The target is the UPF0235 protein MAMMFC1_03718, from Bacillota.

Target sequence: MNIQNLNIKEFADGIAFKVKVQPRASKNCVAGIVEDSLKISLTSPPVDGEANIACIAYIAELFNVSKSQVRITTGEKSRTKIIKIETIDKNQFTAILSRYLA

Starting antibody Fv, heavy chain (H:) then light chain (L:), each numbered sequentially from its first residue: VH: QVQLVQSGAEVKKPGSSVKVSCKASGGTSISNFVSWVRQAPGQGLEWMGRINTVSDSTNYAQKFQGRVTITADKSTSTAYMELSSLRSEDTAVYYCARRLDHSDSGDNYGGFTVWGQGTAVTVSS VL: DIQMTQSPSSLSASVGDRVTITCRASQSIDNYLSWYQQKPGKAPKLLIYAASSLQSGVPSRFSGSGSGTDFTLTITSLQPEDFATYYCQQSDSVSITFGQGTKVEIK

Folding the sequences together gives this model.
Amino acid sequence: MNIQNLNIKEFADGIAFKVKVQPRASKNCVAGIVEDSLKISLTSPPVDGEANIACIAYIAELFNVSKSQVRITTGEKSRTKIIKIETIDKNQFTAILSRYLA
Amino acid sequence: QVQLVQSGAEVKKPGSSVKVSCKASGGTSISNFVSWVRQAPGQGLEWMGRINTVSDSTNYAQKFQGRVTITADKSTSTAYMELSSLRSEDTAVYYCARRLDHSDSGDNYGGFTVWGQGTAVTVSS
Amino acid sequence: DIQMTQSPSSLSASVGDRVTITCRASQSIDNYLSWYQQKPGKAPKLLIYAASSLQSGVPSRFSGSGSGTDFTLTITSLQPEDFATYYCQQSDSVSITFGQGTKVEIK
Repeated sequence: MNIQNLNIKEFADGIAFKVKVQPRASKNCVAGIVEDSLKISLTSPPVDGEANIACIAYIAELFNVSKSQVRITTGEKSRTKIIKIETIDKNQFTAILSRYLA
Repeated sequence: QVQLVQSGAEVKKPGSSVKVSCKASGGTSISNFVSWVRQAPGQGLEWMGRINTVSDSTNYAQKFQGRVTITADKSTSTAYMELSSLRSEDTAVYYCARRLDHSDSGDNYGGFTVWGQGTAVTVSS
Repeated sequence: DIQMTQSPSSLSASVGDRVTITCRASQSIDNYLSWYQQKPGKAPKLLIYAASSLQSGVPSRFSGSGSGTDFTLTITSLQPEDFATYYCQQSDSVSITFGQGTKVEIK
């Protein structure tokens, strides 16, 4: 499965993984897995603050967590980011993500 | 705010089991993870395991594998820890511990912000 | 499991003293380190999270430092209410571990 390519780190309080953001898309969606990163498309322009807010909001929506539970820990000014989601485990993460990747 | 209320003290014989409850009340901003931590008299804190109350996935400290079972009842907001084949060295105070949902003003990185009052379990013949 | 080693196991100090407690992880835990205070008969209380961030309601005389494997809790002017046992805790892995504790006693 493509999910096994993701570089997932499981912490006591959640999980972290890589995201590659494609801005200025026609819709927000999961675009697949590229190397070790989850590729997502966002409708937002590539302006730093707007792209980050949109990224956090979309990840929170995907995993049904609050925006305060999603953080960009690395790559705030990059299209490649490390995202941490609190209060979910690896099994929950992979189960939810698999619904978007077929 | 959020409180964790545990079941009362217990006295048990060696070889029996104990099941301690931990009910969350007040507020809605609390992590899905419930951890159990024990402390024998005069000793340090010892993490036993945790449950994700949404997925029911569990992780146990190796020392307690095979003897501890952690469960949750979502309908009552209650988690349970059961320790079997009790010995005198299992005499301890048992705590449940959780993290509040993180606010934008700070990261707690898995620190336990909410603790139950503790349940004293005494194992004696 | 990640082993957490605290030093010292106990110390005696006077009110007003500067107290330093160290915690060493057996492998890097970045800044996934918390400090707790515990008084007899009470549950532990979170003091410091993320190695150096002060928990709300905790006096500013408490501070934490370090990253990776070596961490320090400092109390800059010890008060009567600070006589307690202190624990470090890593949360870098799913399997949480605590240090063995440091008891701070009145001299």

Everything below, structures and outcomes alike, is computed: a structure prediction model's confidence in the interface stands in for binding, and nothing here has been measured.

Trial 1 makes the edit H:p.Arg50Tyr, in CDR-H2 of the starting design, which serves as the first reference. It is predicted to diminish binding greatly, so the reference stands. H:Arg50 forms a salt bridge with target Glu10, and its side chain hydrogen-bonds to the backbone of target Ala12. The model finds no reliable placement for the tyrosine variant. A likely reason is that tyrosine has no positive charge to offer Glu10.

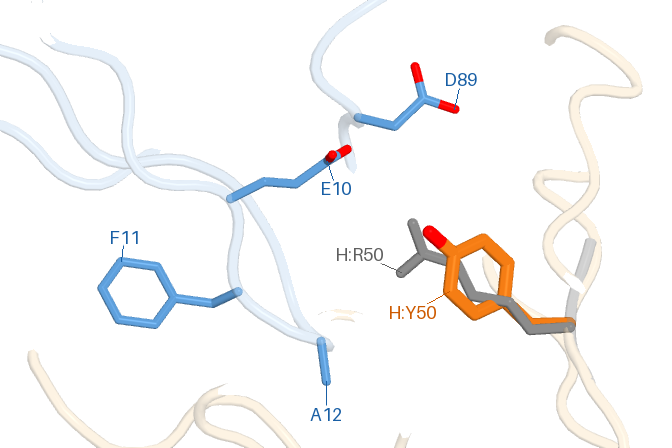
H:p.Arg50Tyr, laid onto the earlier design's pose, with the old side chain in gray, the new one in orange and target Glu10, Phe11, Ala12 and Asp89 in blue. The close-ups each come from a single predicted structure, whose polar contacts are dashed; the text goes by what most predictions agree on, which may be fewer bonds.

Trial 2 stays at the same position with H:p.Arg50Asp. Binding is again predicted to diminish by a large margin, and the reference is unchanged. The salt bridge to target Glu10 and the bond to Ala12 are the contacts at stake, and once more the variant's pose is too uncertain to read. Here the charge is reversed, so aspartate would probably repel Glu10.

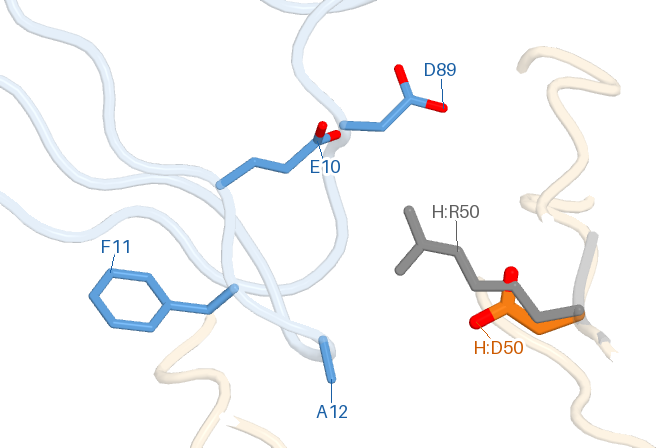
H:p.Arg50Asp, laid onto the earlier design's pose, near target Glu10, Phe11, Ala12 and Asp89.

Trial 3 moves to CDR-H1 with H:p.Phe33Asn. This edit, too, is predicted to diminish binding strongly, and the reference is kept. H:Phe33 lies against target Asp13, Thr87, Ile88 and Asp89. The asparagine variant gets no dependable pose, so its contacts are unknown. Asparagine is smaller and polar, and probably cannot replace the surface that the aromatic ring covers.

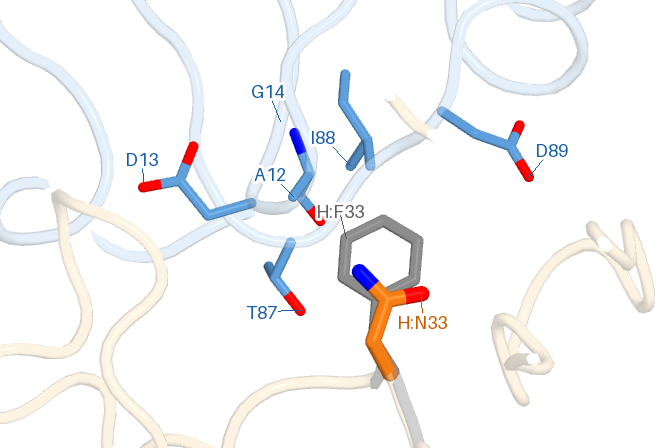
H:p.Phe33Asn, laid onto the earlier design's pose, with target Ala12, Asp13, Gly14, Thr87, Ile88 and Asp89.

Trial 4 is a conservative edit in CDR-L3, L:p.Val94Ile. It is predicted to diminish binding, though less severely than the edits before it, and the reference remains. L:Val94 sits against target Glu10. The model does not settle on a placement for isoleucine, so the contacts leave the result unexplained; the slightly larger side chain may simply fit less well.

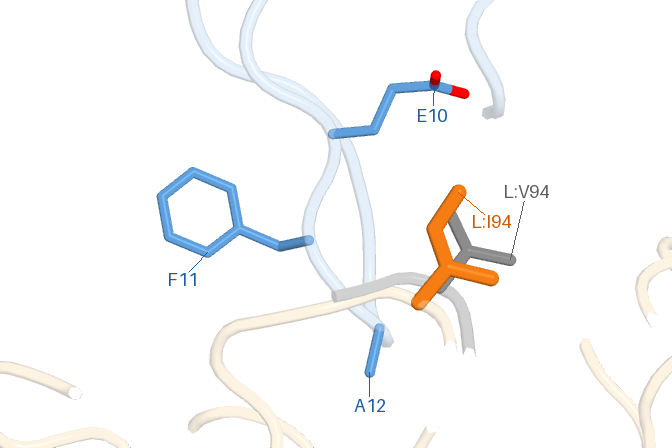
L:p.Val94Ile beside target Glu10, Phe11 and Ala12.

Trial 5 is also in CDR-L3: L:p.Asp92Glu. It is predicted to boost binding, and the edited design becomes the new reference. L:Asp92 makes a salt bridge with target Lys9. Glutamate keeps that bridge and also packs against target Phe11. The charge is the same and the side chain slightly longer, which plausibly lets it serve both neighbors.

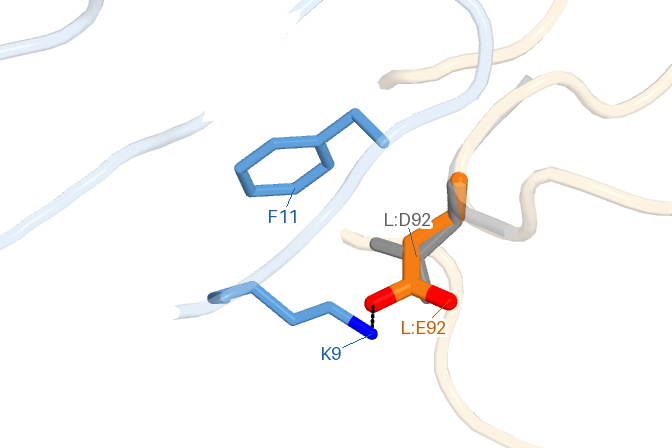
L:p.Asp92Glu beside target Lys9 and Phe11.

Trial 6 pairs an edit in CDR-H3 with one in CDR-L3: H:p.Asp107Thr + L:p.Glu92Gln. Predicted binding is about the same, so the reference is not replaced. H:Asp107 has salt bridges with target Arg71 and Lys84 but also sits near the like charges of Asp13 and Glu86; H:Thr107 only packs on Arg71. L:Gln92 keeps its contact with Phe11 and gives up the salt bridge with Lys9, while L:Tyr32 no longer packs on Lys84. Lost attraction may be offset by relieved repulsion at H:107, but the pair cannot be separated.

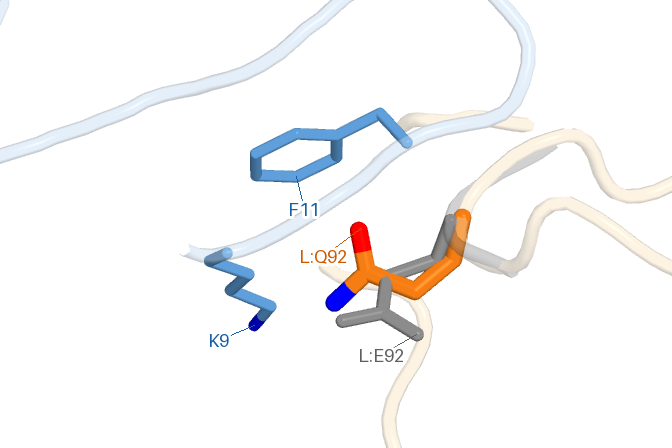
L:p.Glu92Gln, one of this trial's two edits, beside target Lys9 and Phe11.

Trial 7 returns to CDR-H2 with H:p.Arg50Ile. The prediction is a large drop in binding, and the reference holds. The arginine's links to target Glu10 and Ala12 are again what is put at risk, and the isoleucine variant has no trustworthy pose. A greasy, uncharged side chain is likely a poor partner for Glu10.

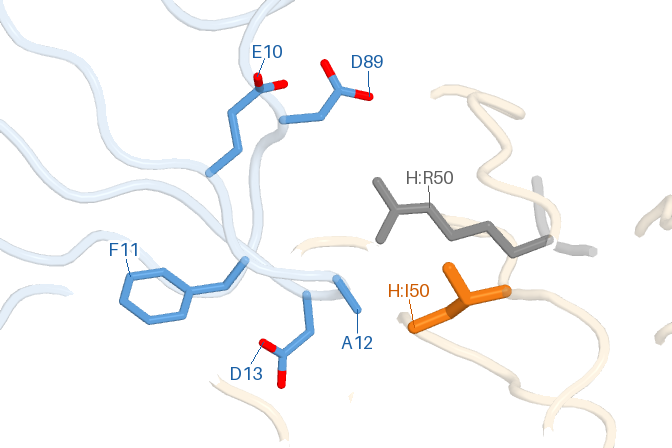
H:p.Arg50Ile near target Glu10, Phe11, Ala12, Asp13 and Asp89.

Trial 8 joins two heavy-chain edits, H:p.Phe33Leu + H:p.Asn52Asp, in CDR-H1 and CDR-H2. Together they are predicted to diminish binding, and the reference stays. In the reference, H:Phe33 packs on target Asp13, Thr87 and Asp89, and H:Asn52 hydrogen-bonds to Asp89 and Gln92. The variant is modelled in a different pose, where H:Leu33 meets Glu61 and H:Asp52 bonds to and packs on Tyr100. An aspartate at H:52 would probably repel Asp89, but the shift cannot be assigned to either edit.

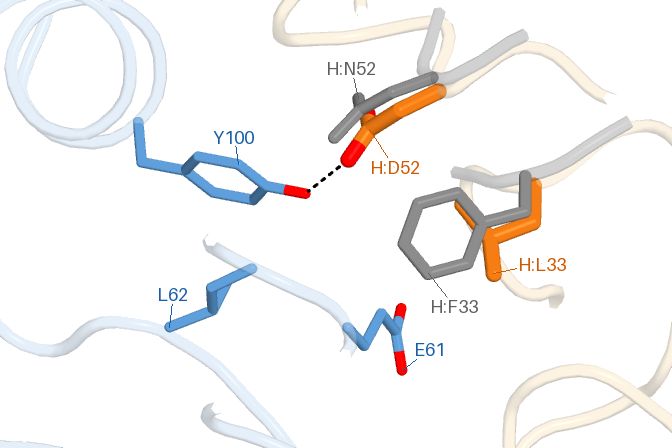
H:p.Phe33Leu + H:p.Asn52Asp, with the old binder laid onto the new pose, near target Glu61, Leu62 and Tyr100.

Trial 9 is H:p.Asp107Leu, in CDR-H3. It leaves predicted binding roughly level, so the reference does not change. The aspartate's salt bridges with target Arg71 and Lys84 disappear; leucine packs on Gln69, Arg71 and Glu86 instead, and H:His102 gains a hydrogen bond to Ser68. New packing, and distance from the negative charges of Asp13 and Glu86, may make up for the lost bridges.

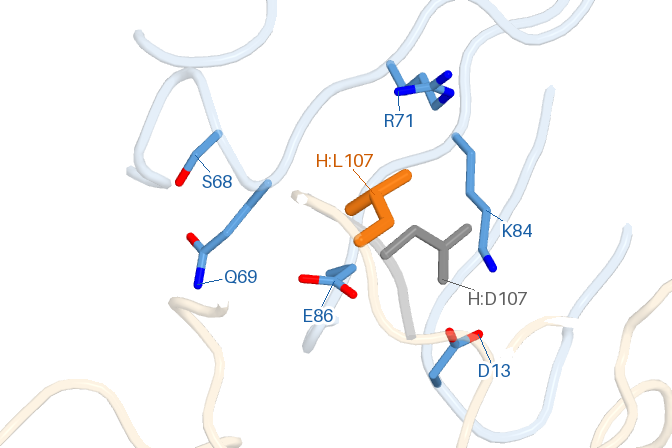
H:p.Asp107Leu among target Asp13, Ser68, Gln69, Arg71, Lys84 and Glu86.

Trial 10 tests H:p.Arg50Trp in CDR-H2. Binding is predicted to diminish greatly, and the reference is retained. The salt bridge with target Glu10 and the bond to the backbone of Ala12 have no visible substitute, since the model gives no firm pose. Tryptophan is large but uncharged, so size probably does not compensate for the missing positive charge.

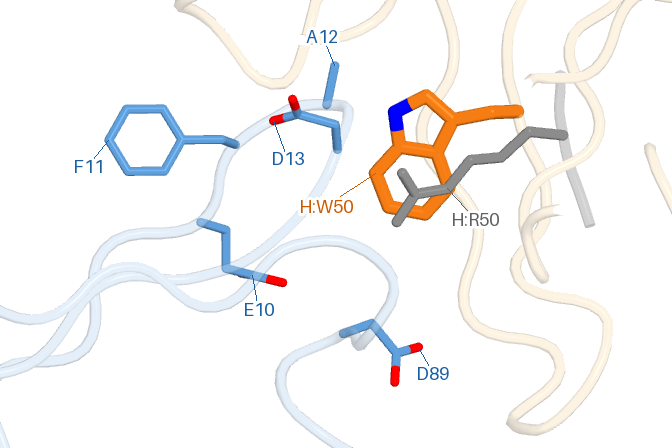
H:p.Arg50Trp near target Glu10, Phe11, Ala12, Asp13 and Asp89.

Trial 11 combines H:p.Gly110Lys + L:p.Ser93Tyr, in CDR-H3 and CDR-L3. The pair is predicted to diminish binding severely, and the reference survives. The backbone of H:Gly110 hydrogen-bonds to target Asp13, a contact that H:Lys110 does not hold. L:Ser93 touches the target only lightly, and so does the tyrosine. L:Tyr32 loses its contacts with Lys84, while H:Asn108 gains packing on Arg71 and L:Glu92 on Lys9. Two bulky side chains may disturb the loops, though which one matters more is unknown.

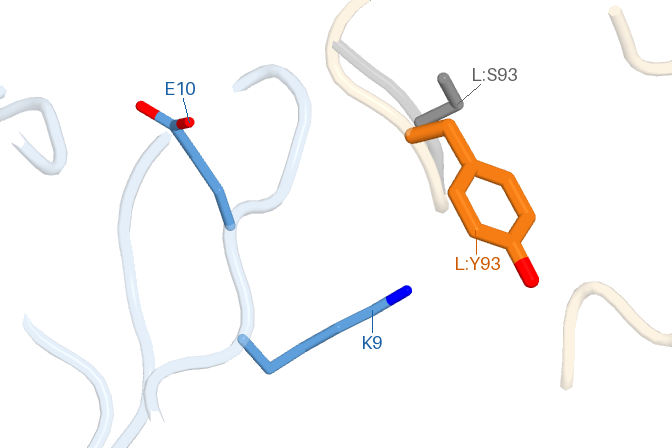
L:p.Ser93Tyr, one of this trial's two edits, beside target Lys9 and Glu10.

Trial 12 places two edits in CDR-H3: H:p.Arg99Ile + H:p.Asp107Thr. Together they are predicted to boost binding, and both are carried into the new reference. H:Arg99 gives up a salt bridge with target Glu86, and H:Ile99 makes only slight contact with Asp13. H:Thr107 now bonds to Glu86 through both backbone and side chain, and packs on it. Without aspartate's negative charge, it can probably sit closer to Glu86. The credit belongs to the pair, as H:p.Arg99Ile is never tried alone.

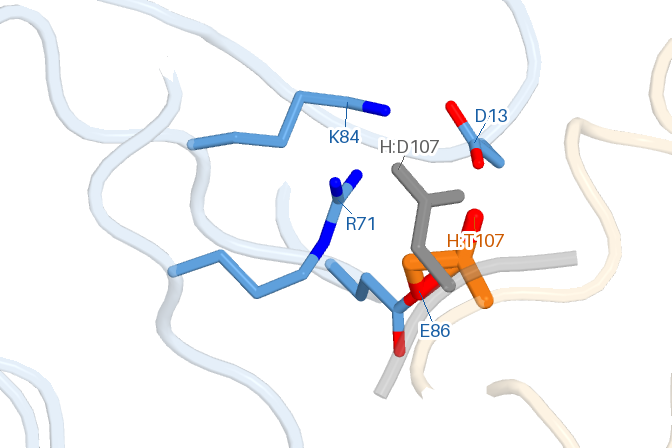
H:p.Asp107Thr, one of this trial's two edits, near target Asp13, Arg71, Lys84 and Glu86.

Trial 13 is H:p.Phe33Arg, in CDR-H1. It is predicted to diminish binding by a wide margin, leaving the reference in place. H:Arg33 keeps packing on target Asp13 but loses Thr87, Ile88 and Asp89. Nearby, H:Asn32 loses its hydrogen bonds to Thr87 and H:Arg50 its salt bridge with Glu10; L:Tyr32 packing on Lys84 is the one gain. Positive charge near Asp13 evidently does not stand in for the ring in this model.

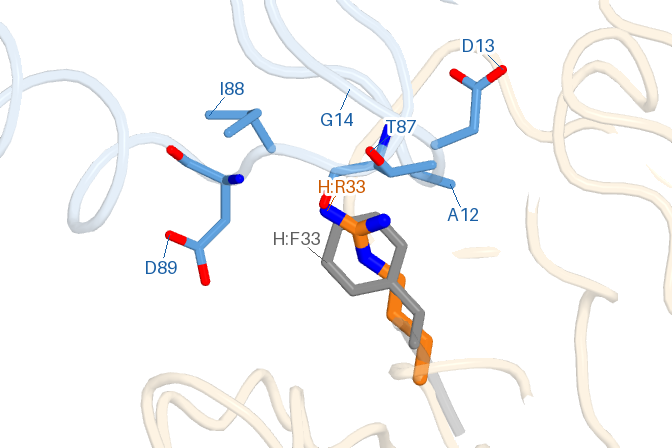
H:p.Phe33Arg with target Ala12, Asp13, Gly14, Thr87, Ile88 and Asp89.

Trial 14 makes the edits H:p.Phe33Ala + L:p.Glu92Leu, in CDR-H1 and CDR-L3. A large loss of binding is predicted, and the reference stays. At stake are the phenylalanine's packing on target Asp13, Thr87, Ile88 and Asp89, and the glutamate's salt bridge with Lys9 and packing on Phe11. Neither new residue is placed with confidence. Alanine removes nearly all of the ring's surface, a probable contributor, but the leucine's share is unknown.

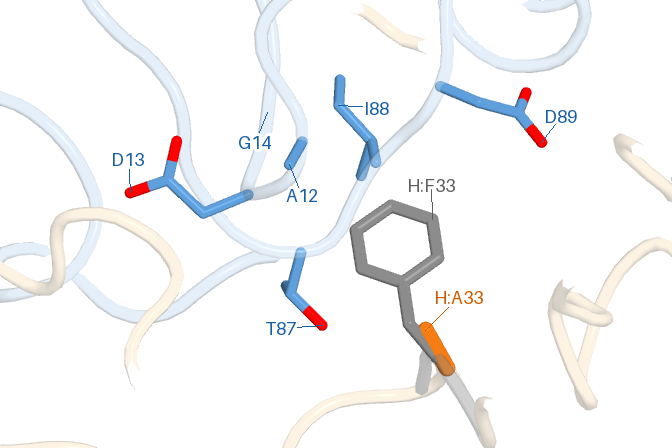
H:p.Phe33Ala, one of this trial's two edits, laid onto the earlier design's pose, with target Ala12, Asp13, Gly14, Thr87, Ile88 and Asp89.

Trial 15 is L:p.Glu92Trp, in CDR-L3. It is predicted to boost binding and becomes the reference. The salt bridge with target Lys9 goes, but tryptophan packs on both Lys9 and Phe11, its backbone hydrogen-bonds to Lys9, and L:Tyr32 regains packing on Lys84. The broad aromatic surface probably outweighs the lost charge.

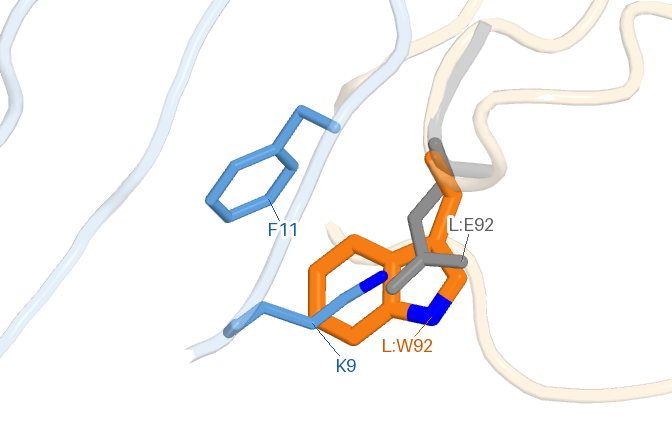
L:p.Glu92Trp beside target Lys9 and Phe11.

That last reference is the overall best, with a large predicted gain over the starting design. It differs from the start by H:p.Arg99Ile + H:p.Asp107Thr + L:p.Asp92Trp.

Final design, heavy chain then light chain: VH: QVQLVQSGAEVKKPGSSVKVSCKASGGTSISNFVSWVRQAPGQGLEWMGRINTVSDSTNYAQKFQGRVTITADKSTSTAYMELSSLRSEDTAVYYCARILDHSDSGTNYGGFTVWGQGTAVTVSS VL: DIQMTQSPSSLSASVGDRVTITCRASQSIDNYLSWYQQKPGKAPKLLIYAASSLQSGVPSRFSGSGSGTDFTLTITSLQPEDFATYYCQQSWSVSITFGQGTKVEIK

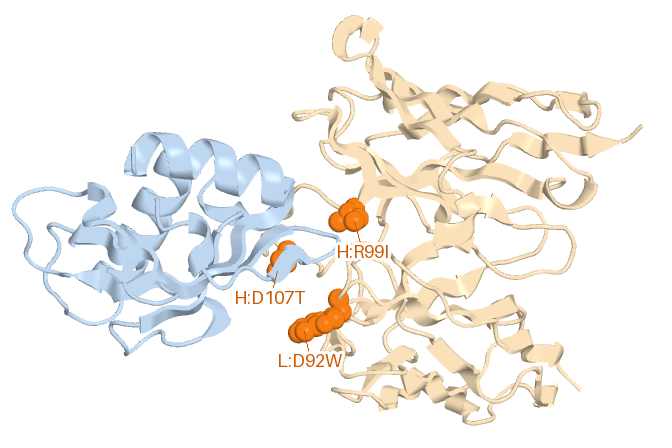
The whole final complex, with the target in pale blue, the binder in pale orange and the side chains that differ from the start as orange spheres.

What does this target want from a binder? The predictions favor arginine at H:50, where a positive charge meets target Glu10; tyrosine, aspartate, isoleucine and tryptophan all fare far worse. They favor phenylalanine at H:33, lying over Asp13, Thr87 and Asp89. Asparagine and arginine fail there on their own, and leucine and alanine fail in company with other edits.

At L:92, the predictions favor reach and surface against Lys9 and Phe11: glutamate improves on aspartate, and tryptophan on glutamate. H:107 is more tolerant, and its aspartate is dispensable. Threonine there, paired with isoleucine at H:99, is favored, though the separate contributions are unresolved.

The predictions also favor leaving L:Val94 alone, and advise caution about bulk at H:Gly110 and L:Ser93 and about aspartate at H:52, which were tested only in combinations. Above all, they warn against giving up the charge at H:50 or the aromatic ring at H:33.